The starting design is a nanobody modelled against a CRM domain-containing protein from Verrucomicrobiota.

Target: MSAPLTTRQICDLRGRAQRLEAVLKLGKLGITDGFLKSVNEALDQHELIKIKFADLKDQKRELAPQLATLTTSTLVTLIGNVAVLYRQQADPEKRKVDLD

Starting nanobody: EVQLVESGGGLVQAGGSLRLFCAASGFTVSDSLMAWLRQAPGKRREWVALINSDGNTVYADSVKDRFTISRDNAKNTVSLQMNSLKPEDTAIYFCARGGLLSPDLWGQGTQVTVSS

Backbone model:
């Protein structure tokens, strides 16, 4: 497991995320094996991703932290109906997000 | 044939402990998102605990620090250790596969009754 992100790193990631489009949408079925696989693949490719709650918006404050825990990622922010997750790629040569 | 069979329910005094077991056949539990849910009389079914294929776990706030979900891959089972039981934990407990809101497989349930 990687070290927890600092407050400065979280703020940096939040700023970077503002320009991103959501790569995944959580639907009425909620968190499923298939959805978790999609999230893990997106994290491996992009490290920093947005997930939009297309459904279950009344449960977002419960579901967003669950997504982070189940994918071993960090919940960077939950703004409106969009969760921002971050997970550093284990292979340094494949990393796209430079945390300073 | 794919099925889940719960066991281990029963009557226990408040403050006591129980361990529930869920035996799976027809699929491998370590490849699936597995859950325990419960339903008390006259109440909606609520989620209790999840374990995913990577072994990550999440718990409902009402059971956090008292209940532990785990799995035994050799026996293809999921279990729920329930400690410090309270009367409000009285419910039928269901083992489920596939997610909290839309499980694609669940068992018949096992009754847990906690007396004061």
């Amino acid at each position: 497991m990687s070290a927890p992100l600092t407050t400065r790193q979280i703020c940096d990631l939040r700023g970077r995320a503002q320009r991103l489009e959501a790569v995944l949408k959580l639907g009425k079925l909620g968190i499923t094996d298939g959805f978790l696989k999609s999230v893990n693949e997106a994290l491996d490719q992009h490290e920093l991703i947005k997930i939009k709650f297309a459904d279950l918006k009344d449960q977002k404050r419960e579901l967003a932290p669950q997504l982070a825990t189940l994918t071993t990622s960090t919940l960077v922010t939950l703004i409106g109906n969009v969760a921002v997750l971050y997970r550093q790629q284990a292979d340094p040569e494949k990393r796209k997000v430079d945390l300073d | 044939e794919v099925q889940l069979v719960e066991s281990g329910g029963g009557l226990v005094q408040a403050g006591g402990s129980l361990r529930l077991f869920c035996a799976a056949s027809g699929f491998t539990v370590s490849d699936s998102l597995m859950a325990w849910l419960r339903q008390a009389p006259g109440k909606r079914r609520e989620w209790v605990a999840l374990i995913n294929s990577d072994g990550n776990t999440v718990y409902a706030d009402s059971v956090k620090d008292r209940f532990t979900i785990s799995r035994d891959n050799a026996k293809n089972t999921v279990s729920l250790q329930m400690n410090s039981l309270k009367p409000e934990d009285t419910a039928i407990y269901f083992c489920a596969r596939g997610g909290l809101l839309s499980p694609d497989l669940w068992g018949q349930g096992t009754q847990v009754t906690v007396s004061s």

Numbering is sequential along each chain, not by an antibody scheme. The binder's Leu33, in CDR1, rests on target Ile31, Thr32 and Leu36. CDR2 gathers Asn52, Asn56 and Val58 around target Leu70, framework Trp47 hydrogen-bonds to target Glu62, and CDR3 reaches target Leu29 and Leu56.

All structures and binding outcomes here are computed predictions, not measurements. Each step mutates the baseline, the best binder so far, and is compared with it.

## Step 1: L101F

Leu101 in CDR3 leans on target Leu56. What does L101F do?

Prediction: Predicted affinity is about unchanged, so leucine stays. The ring touches target Leu56, Gln59 and Leu63, but this wider contact brings no evident benefit.

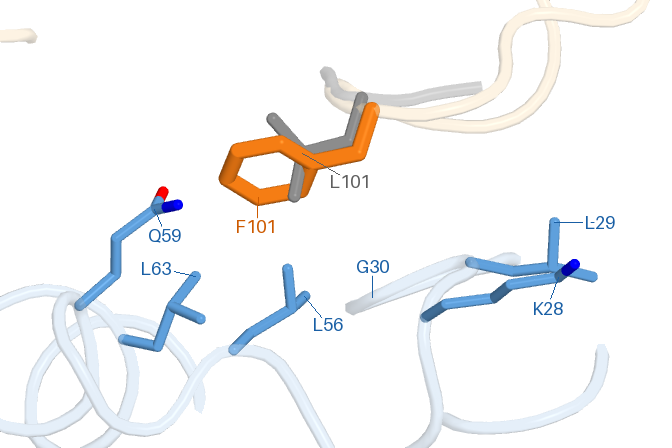
L101F near target Leu56, Gln59 and Leu63, with the old side chain gray, the new one orange and target residues blue. In every panel, a dashed line is a polar contact in that particular model; the text counts only contacts that most of the models share.

## Step 2: V58T

Binder Val58 lies against Gln66, Thr69 and Leu70 on a target helix. How does V58T compare?

Prediction: It comes out behind in the prediction, and no reliable pose emerges. Threonine has valine's shape but trades a methyl for a hydroxyl, which may be costly to bury here.

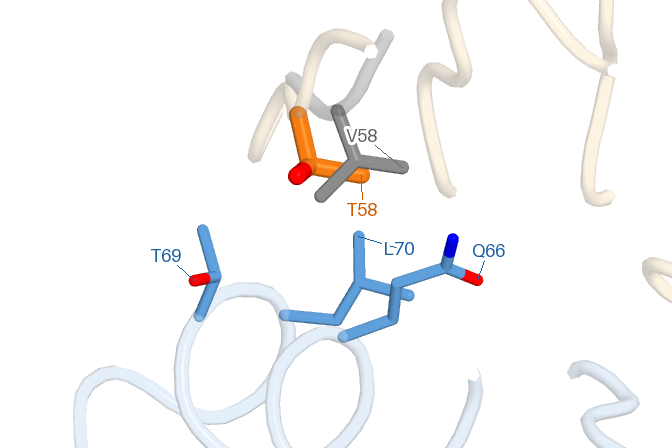
V58T beside target Gln66, Thr69 and Leu70.

## Step 3: S102L

Ser102 in CDR3 touches Leu29 on a target loop. What follows from S102L?

Prediction: Predicted affinity is lower, and the binder's placement is uncertain. Although two leucines can pair well, there may be too little room for the larger side chain.

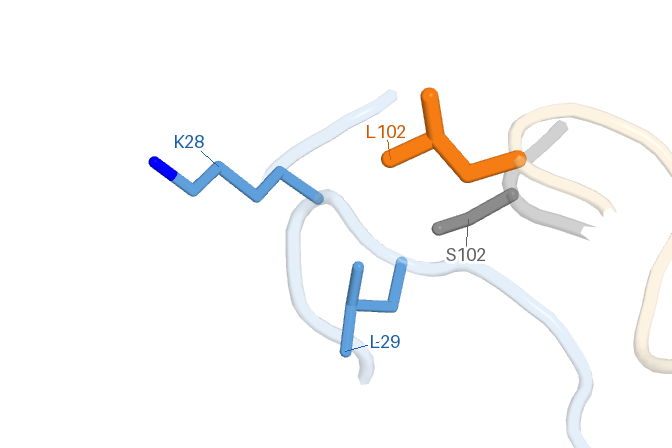
S102L beside target Lys28 and Leu29.

## Step 4: L101I

L101I moves the branch point of the side chain touching target Leu56. Does that matter?

Prediction: The variant comes out ahead in the prediction and becomes the baseline. Ile101 still rests on target Leu56, so the contacts alone do not explain the gain.

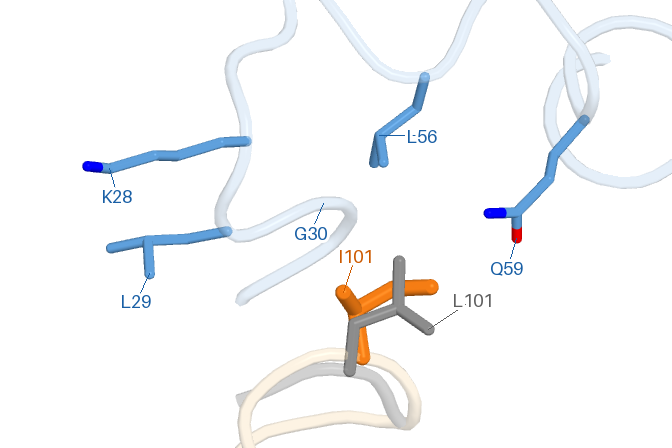
L101I among target Leu29, Gly30, Leu56 and Gln59.

## Step 5: N56Y+G98Y

Binder Asn56 sits against target Leu70, hydrogen-bonding to its backbone and to target Thr72. Binder Gly98 grazes target Ile31 and Thr32. How does N56Y+G98Y fare?

Prediction: Predicted affinity is far lower, with no dependable pose. Lost hydrogen bonds at 56 or crowding at 98 could be responsible; this step cannot separate them.

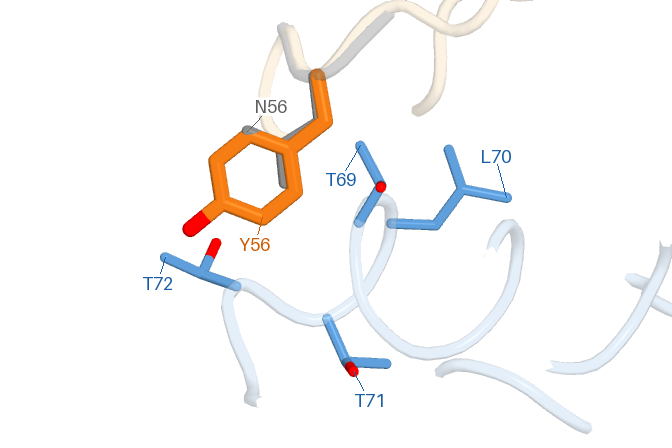
N56Y overlaid on the earlier pose, near target Thr69, Leu70 and Thr72.

## Step 6: L33I

Binder Leu33 contacts target Ile31, Thr32 and Leu36 and makes a backbone hydrogen bond to target Asp33. What does L33I change?

Prediction: Predicted affinity is higher, and L33I joins the baseline. Ile33 keeps those interactions and now also presses against target Asp33, while binder Leu50 gains contact with target Leu70. Branching nearer the backbone may let the surfaces settle more closely.

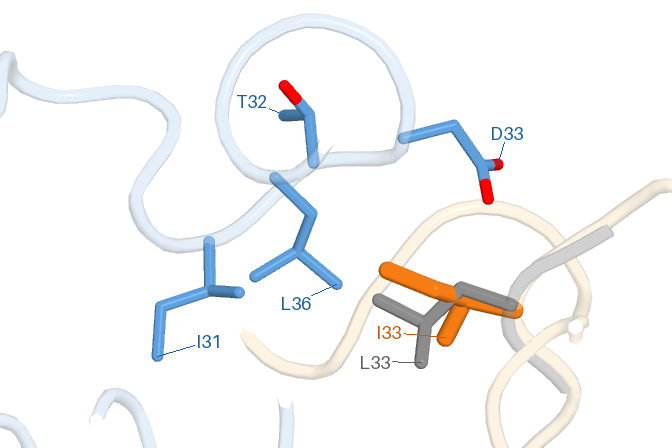
L33I among target Ile31, Thr32, Asp33 and Leu36.

## Step 7: V58S

What happens when V58S replaces the valine lying on target Gln66, Thr69 and Leu70?

Prediction: The design falls far behind in the prediction and cannot be placed with confidence. Serine is polar like threonine but smaller, suggesting that both nonpolar character and filled volume matter here.

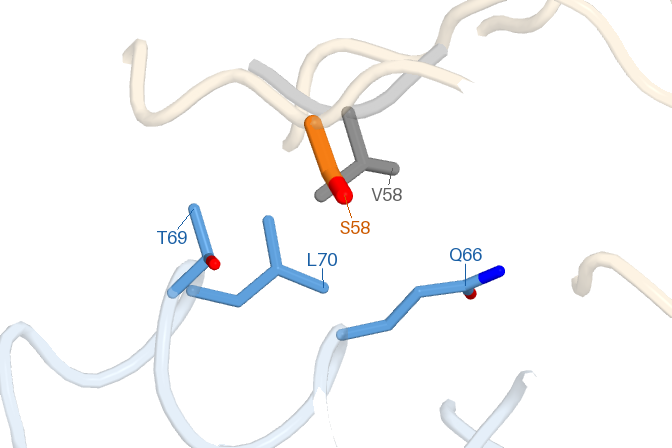
V58S beside target Gln66, Thr69 and Leu70.

## Step 8: S102R

S102R puts a long, positive side chain where serine meets target Leu29. What is the effect?

Prediction: Arginine gives lower predicted affinity. It still touches target Leu29, so the contacts offer no clear cause, though its bulk may be awkward to accommodate.

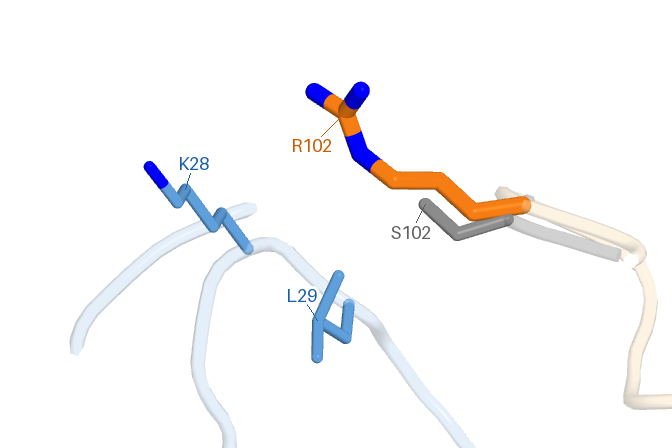
S102R beside target Lys28 and Leu29.

## Step 9: S102W

How does the same contact with target Leu29 respond to an aromatic ring, through S102W?

Prediction: Predicted affinity is much lower, and the pose is unresolved. With leucine and arginine also behind serine, limited space is the simplest inference.

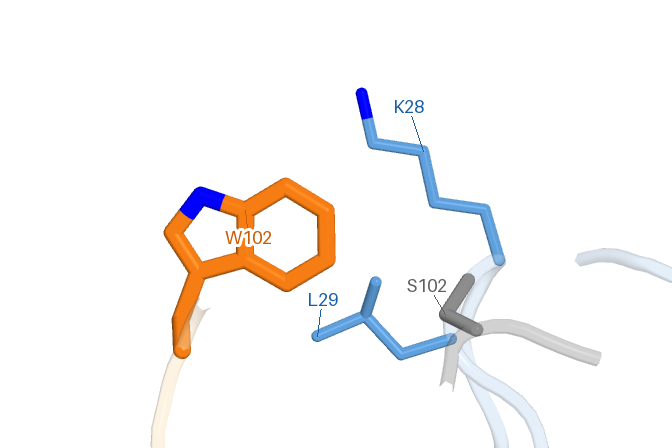
S102W overlaid on the earlier pose, near target Lys28 and Leu29.

## Step 10: G98I

Gly98 in CDR3 only brushes target Ile31, Thr32 and Asp33. What comes of adding a side chain with G98I?

Prediction: This variant lands far behind in the prediction, without a trustworthy pose. The loop probably needs glycine's small size or backbone freedom, which could also account for step 5.

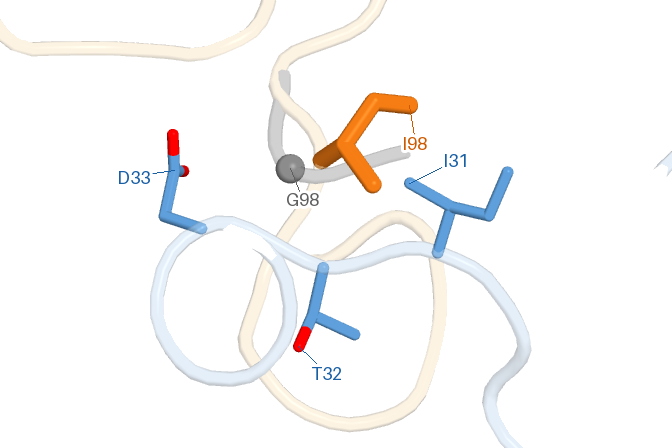
G98I overlaid on the earlier pose, near target Ile31, Thr32 and Asp33.

## Step 11: L50G+D54M

In CDR2, Leu50 rests on target Leu70, and Asp54 lightly touches target Asn40 and Leu70. Where does L50G+D54M land?

Prediction: It is roughly level in the prediction and is not carried forward. Neither new residue holds a steady target contact. Binder Ser32 and Gly98 gain hydrogen bonds to target Asp33, while binder Trp47 and Asn56 lose theirs to target Glu62 and the Leu70 backbone, respectively. Binder Ile101 loses contact with target Leu29, and binder Asp61 nears the like-charged target Glu62. These changes may cancel.

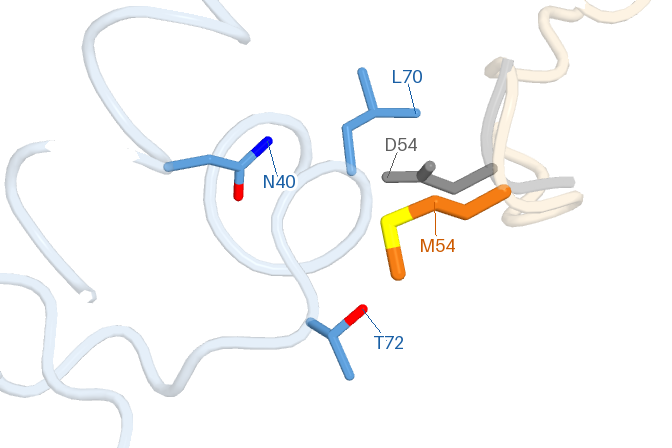
D54M near target Asn40, Leu70 and Thr72.

## Step 12: I33H

Binder Ile33 nestles among target Ile31, Thr32, Asp33 and Leu36. What does I33H bring?

Prediction: Far lower predicted affinity results, with no convincing placement. A flat, polar ring probably fits poorly where an aliphatic side chain met the target's isoleucine and leucine.

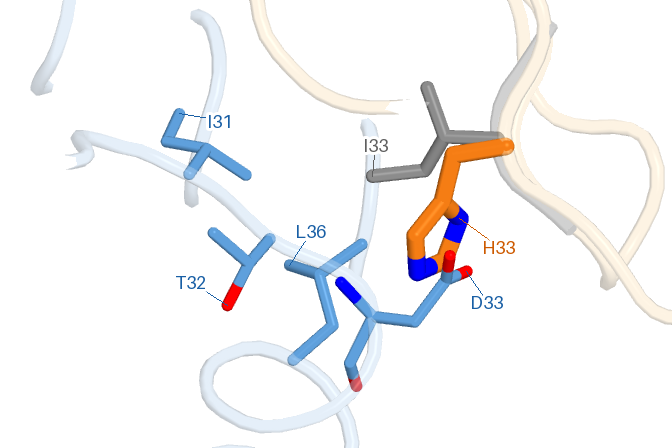
I33H overlaid on the earlier pose, among target Ile31, Thr32, Asp33 and Leu36.

## Step 13: N56V

Binder Asn56 hydrogen-bonds to the target's Leu70 backbone and Thr72. How does the nonpolar replacement N56V compare?

Prediction: Valine comes out behind in the prediction. It touches target Thr69 and Leu70, but the hydrogen bonds vanish and binder Val58 loses contact with target Gln66. This helix end appears to prefer a compact polar partner.

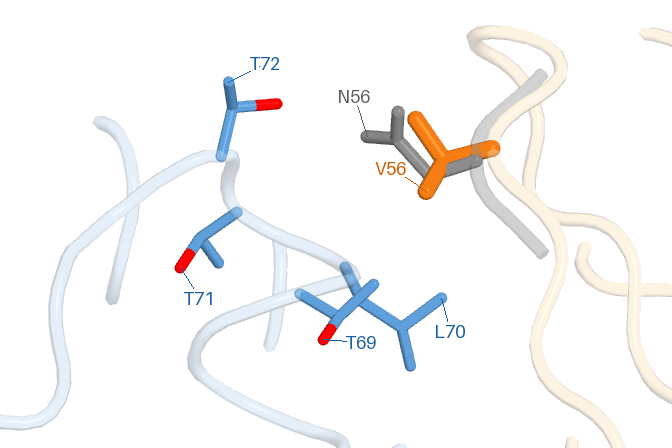
N56V beside target Thr69, Leu70, Thr71 and Thr72.

## Step 14: I33Y+V58N

Binder Ile33 sits on the patch around target Leu36, and binder Val58 on target Gln66, Thr69 and Leu70. What does I33Y+V58N do?

Prediction: Predicted affinity is far lower, and the pose is unreliable. A ring at 33 and polarity at 58 both echo earlier losses, but neither mutation can be blamed individually.

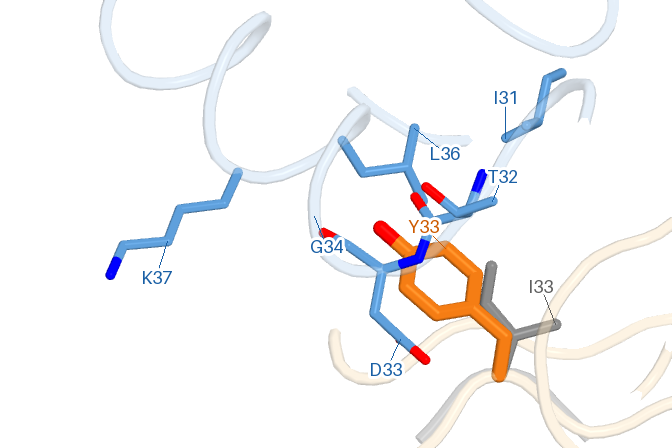
I33Y overlaid on the earlier pose, near target Ile31, Asp33, Leu36 and Lys37.

## Step 15: L100Y

Leu100 in CDR3 scarcely reaches target Gln66. What is expected from L100Y?

Prediction: Tyrosine comes out ahead in the prediction and enters the baseline. It lies against target Gln66 and hydrogen-bonds to it. Its longer reach and hydroxyl likely suit the glutamine amide better than leucine's hydrocarbon does.

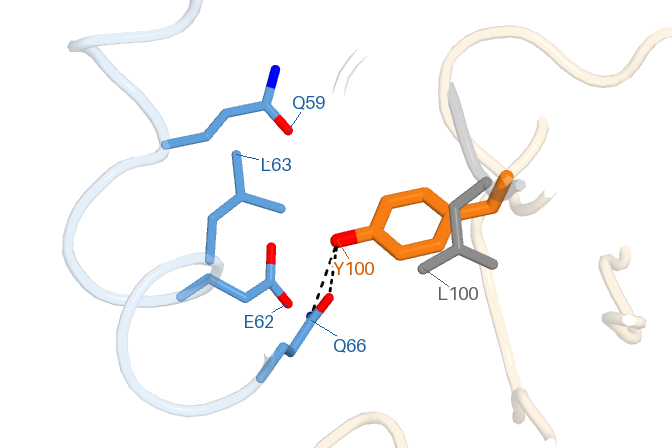
L100Y near target Gln59, Glu62, Leu63 and Gln66.

## Step 16: S32R+G99S

Binder Ser32 grazes target Asp33, and binder Gly99 has no lasting target contact. How does S32R+G99S fare?

Prediction: Predicted affinity is higher, and both mutations are kept. Arg32 forms a salt bridge with target Asp33, while Ser99 hydrogen-bonds to the target's Leu29 backbone and touches target Thr32. Binder Ile33 and Ile101 lose contact with target Ile31 and Gly30, respectively. The new polar interactions plausibly outweigh those losses, though each mutation's share is unknown.

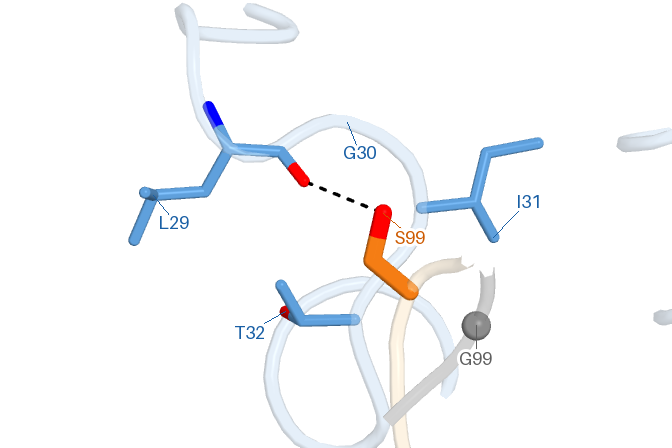
G99S beside target Leu29, Gly30, Ile31 and Thr32.

## What the target wants

The best design carries S32R+L33I+G99S+L100Y+L101I. Its predicted affinity is far higher than the starting design's, and its interface is modelled with confidence.

Final nanobody: EVQLVESGGGLVQAGGSLRLFCAASGFTVSDRIMAWLRQAPGKRREWVALINSDGNTVYADSVKDRFTISRDNAKNTVSLQMNSLKPEDTAIYFCARGSYISPDLWGQGTQVTVSS

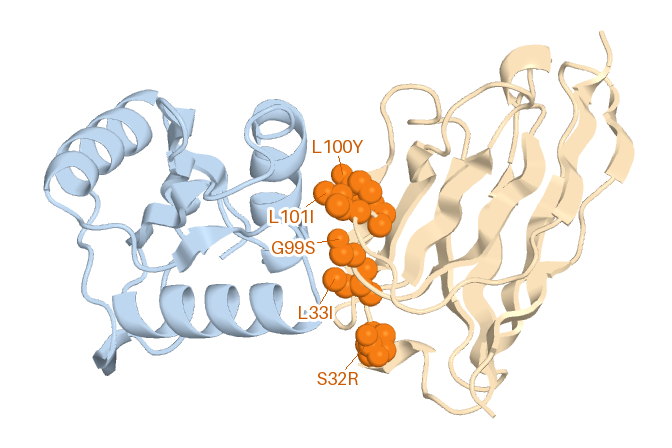
The final complex, with the target pale blue, the binder pale orange and side chains that differ from the start as orange spheres.

The predictions favor compact, branched, nonpolar side chains at three binder positions: Ile33 against target Leu36, Val58 against target Thr69 and Leu70, and Ile101 against target Leu56 and Leu63.

Around these, they favor matched polar partners: Asn56 at the helix end by target Leu70 and Thr72, Tyr100 at target Gln66, and, tested only together, Arg32 and Ser99 at the target's Asp33 and Leu29 backbone. Binder Trp47 and Asn52 also supply hydrogen bonds, but no step varies them.

The predictions argue against rings at binder position 33, polar residues at 58 and giving up the hydrogen bonds at 56. They also favor keeping binder Gly98 and Ser102 small, since every design with a larger residue at either position has lower predicted affinity.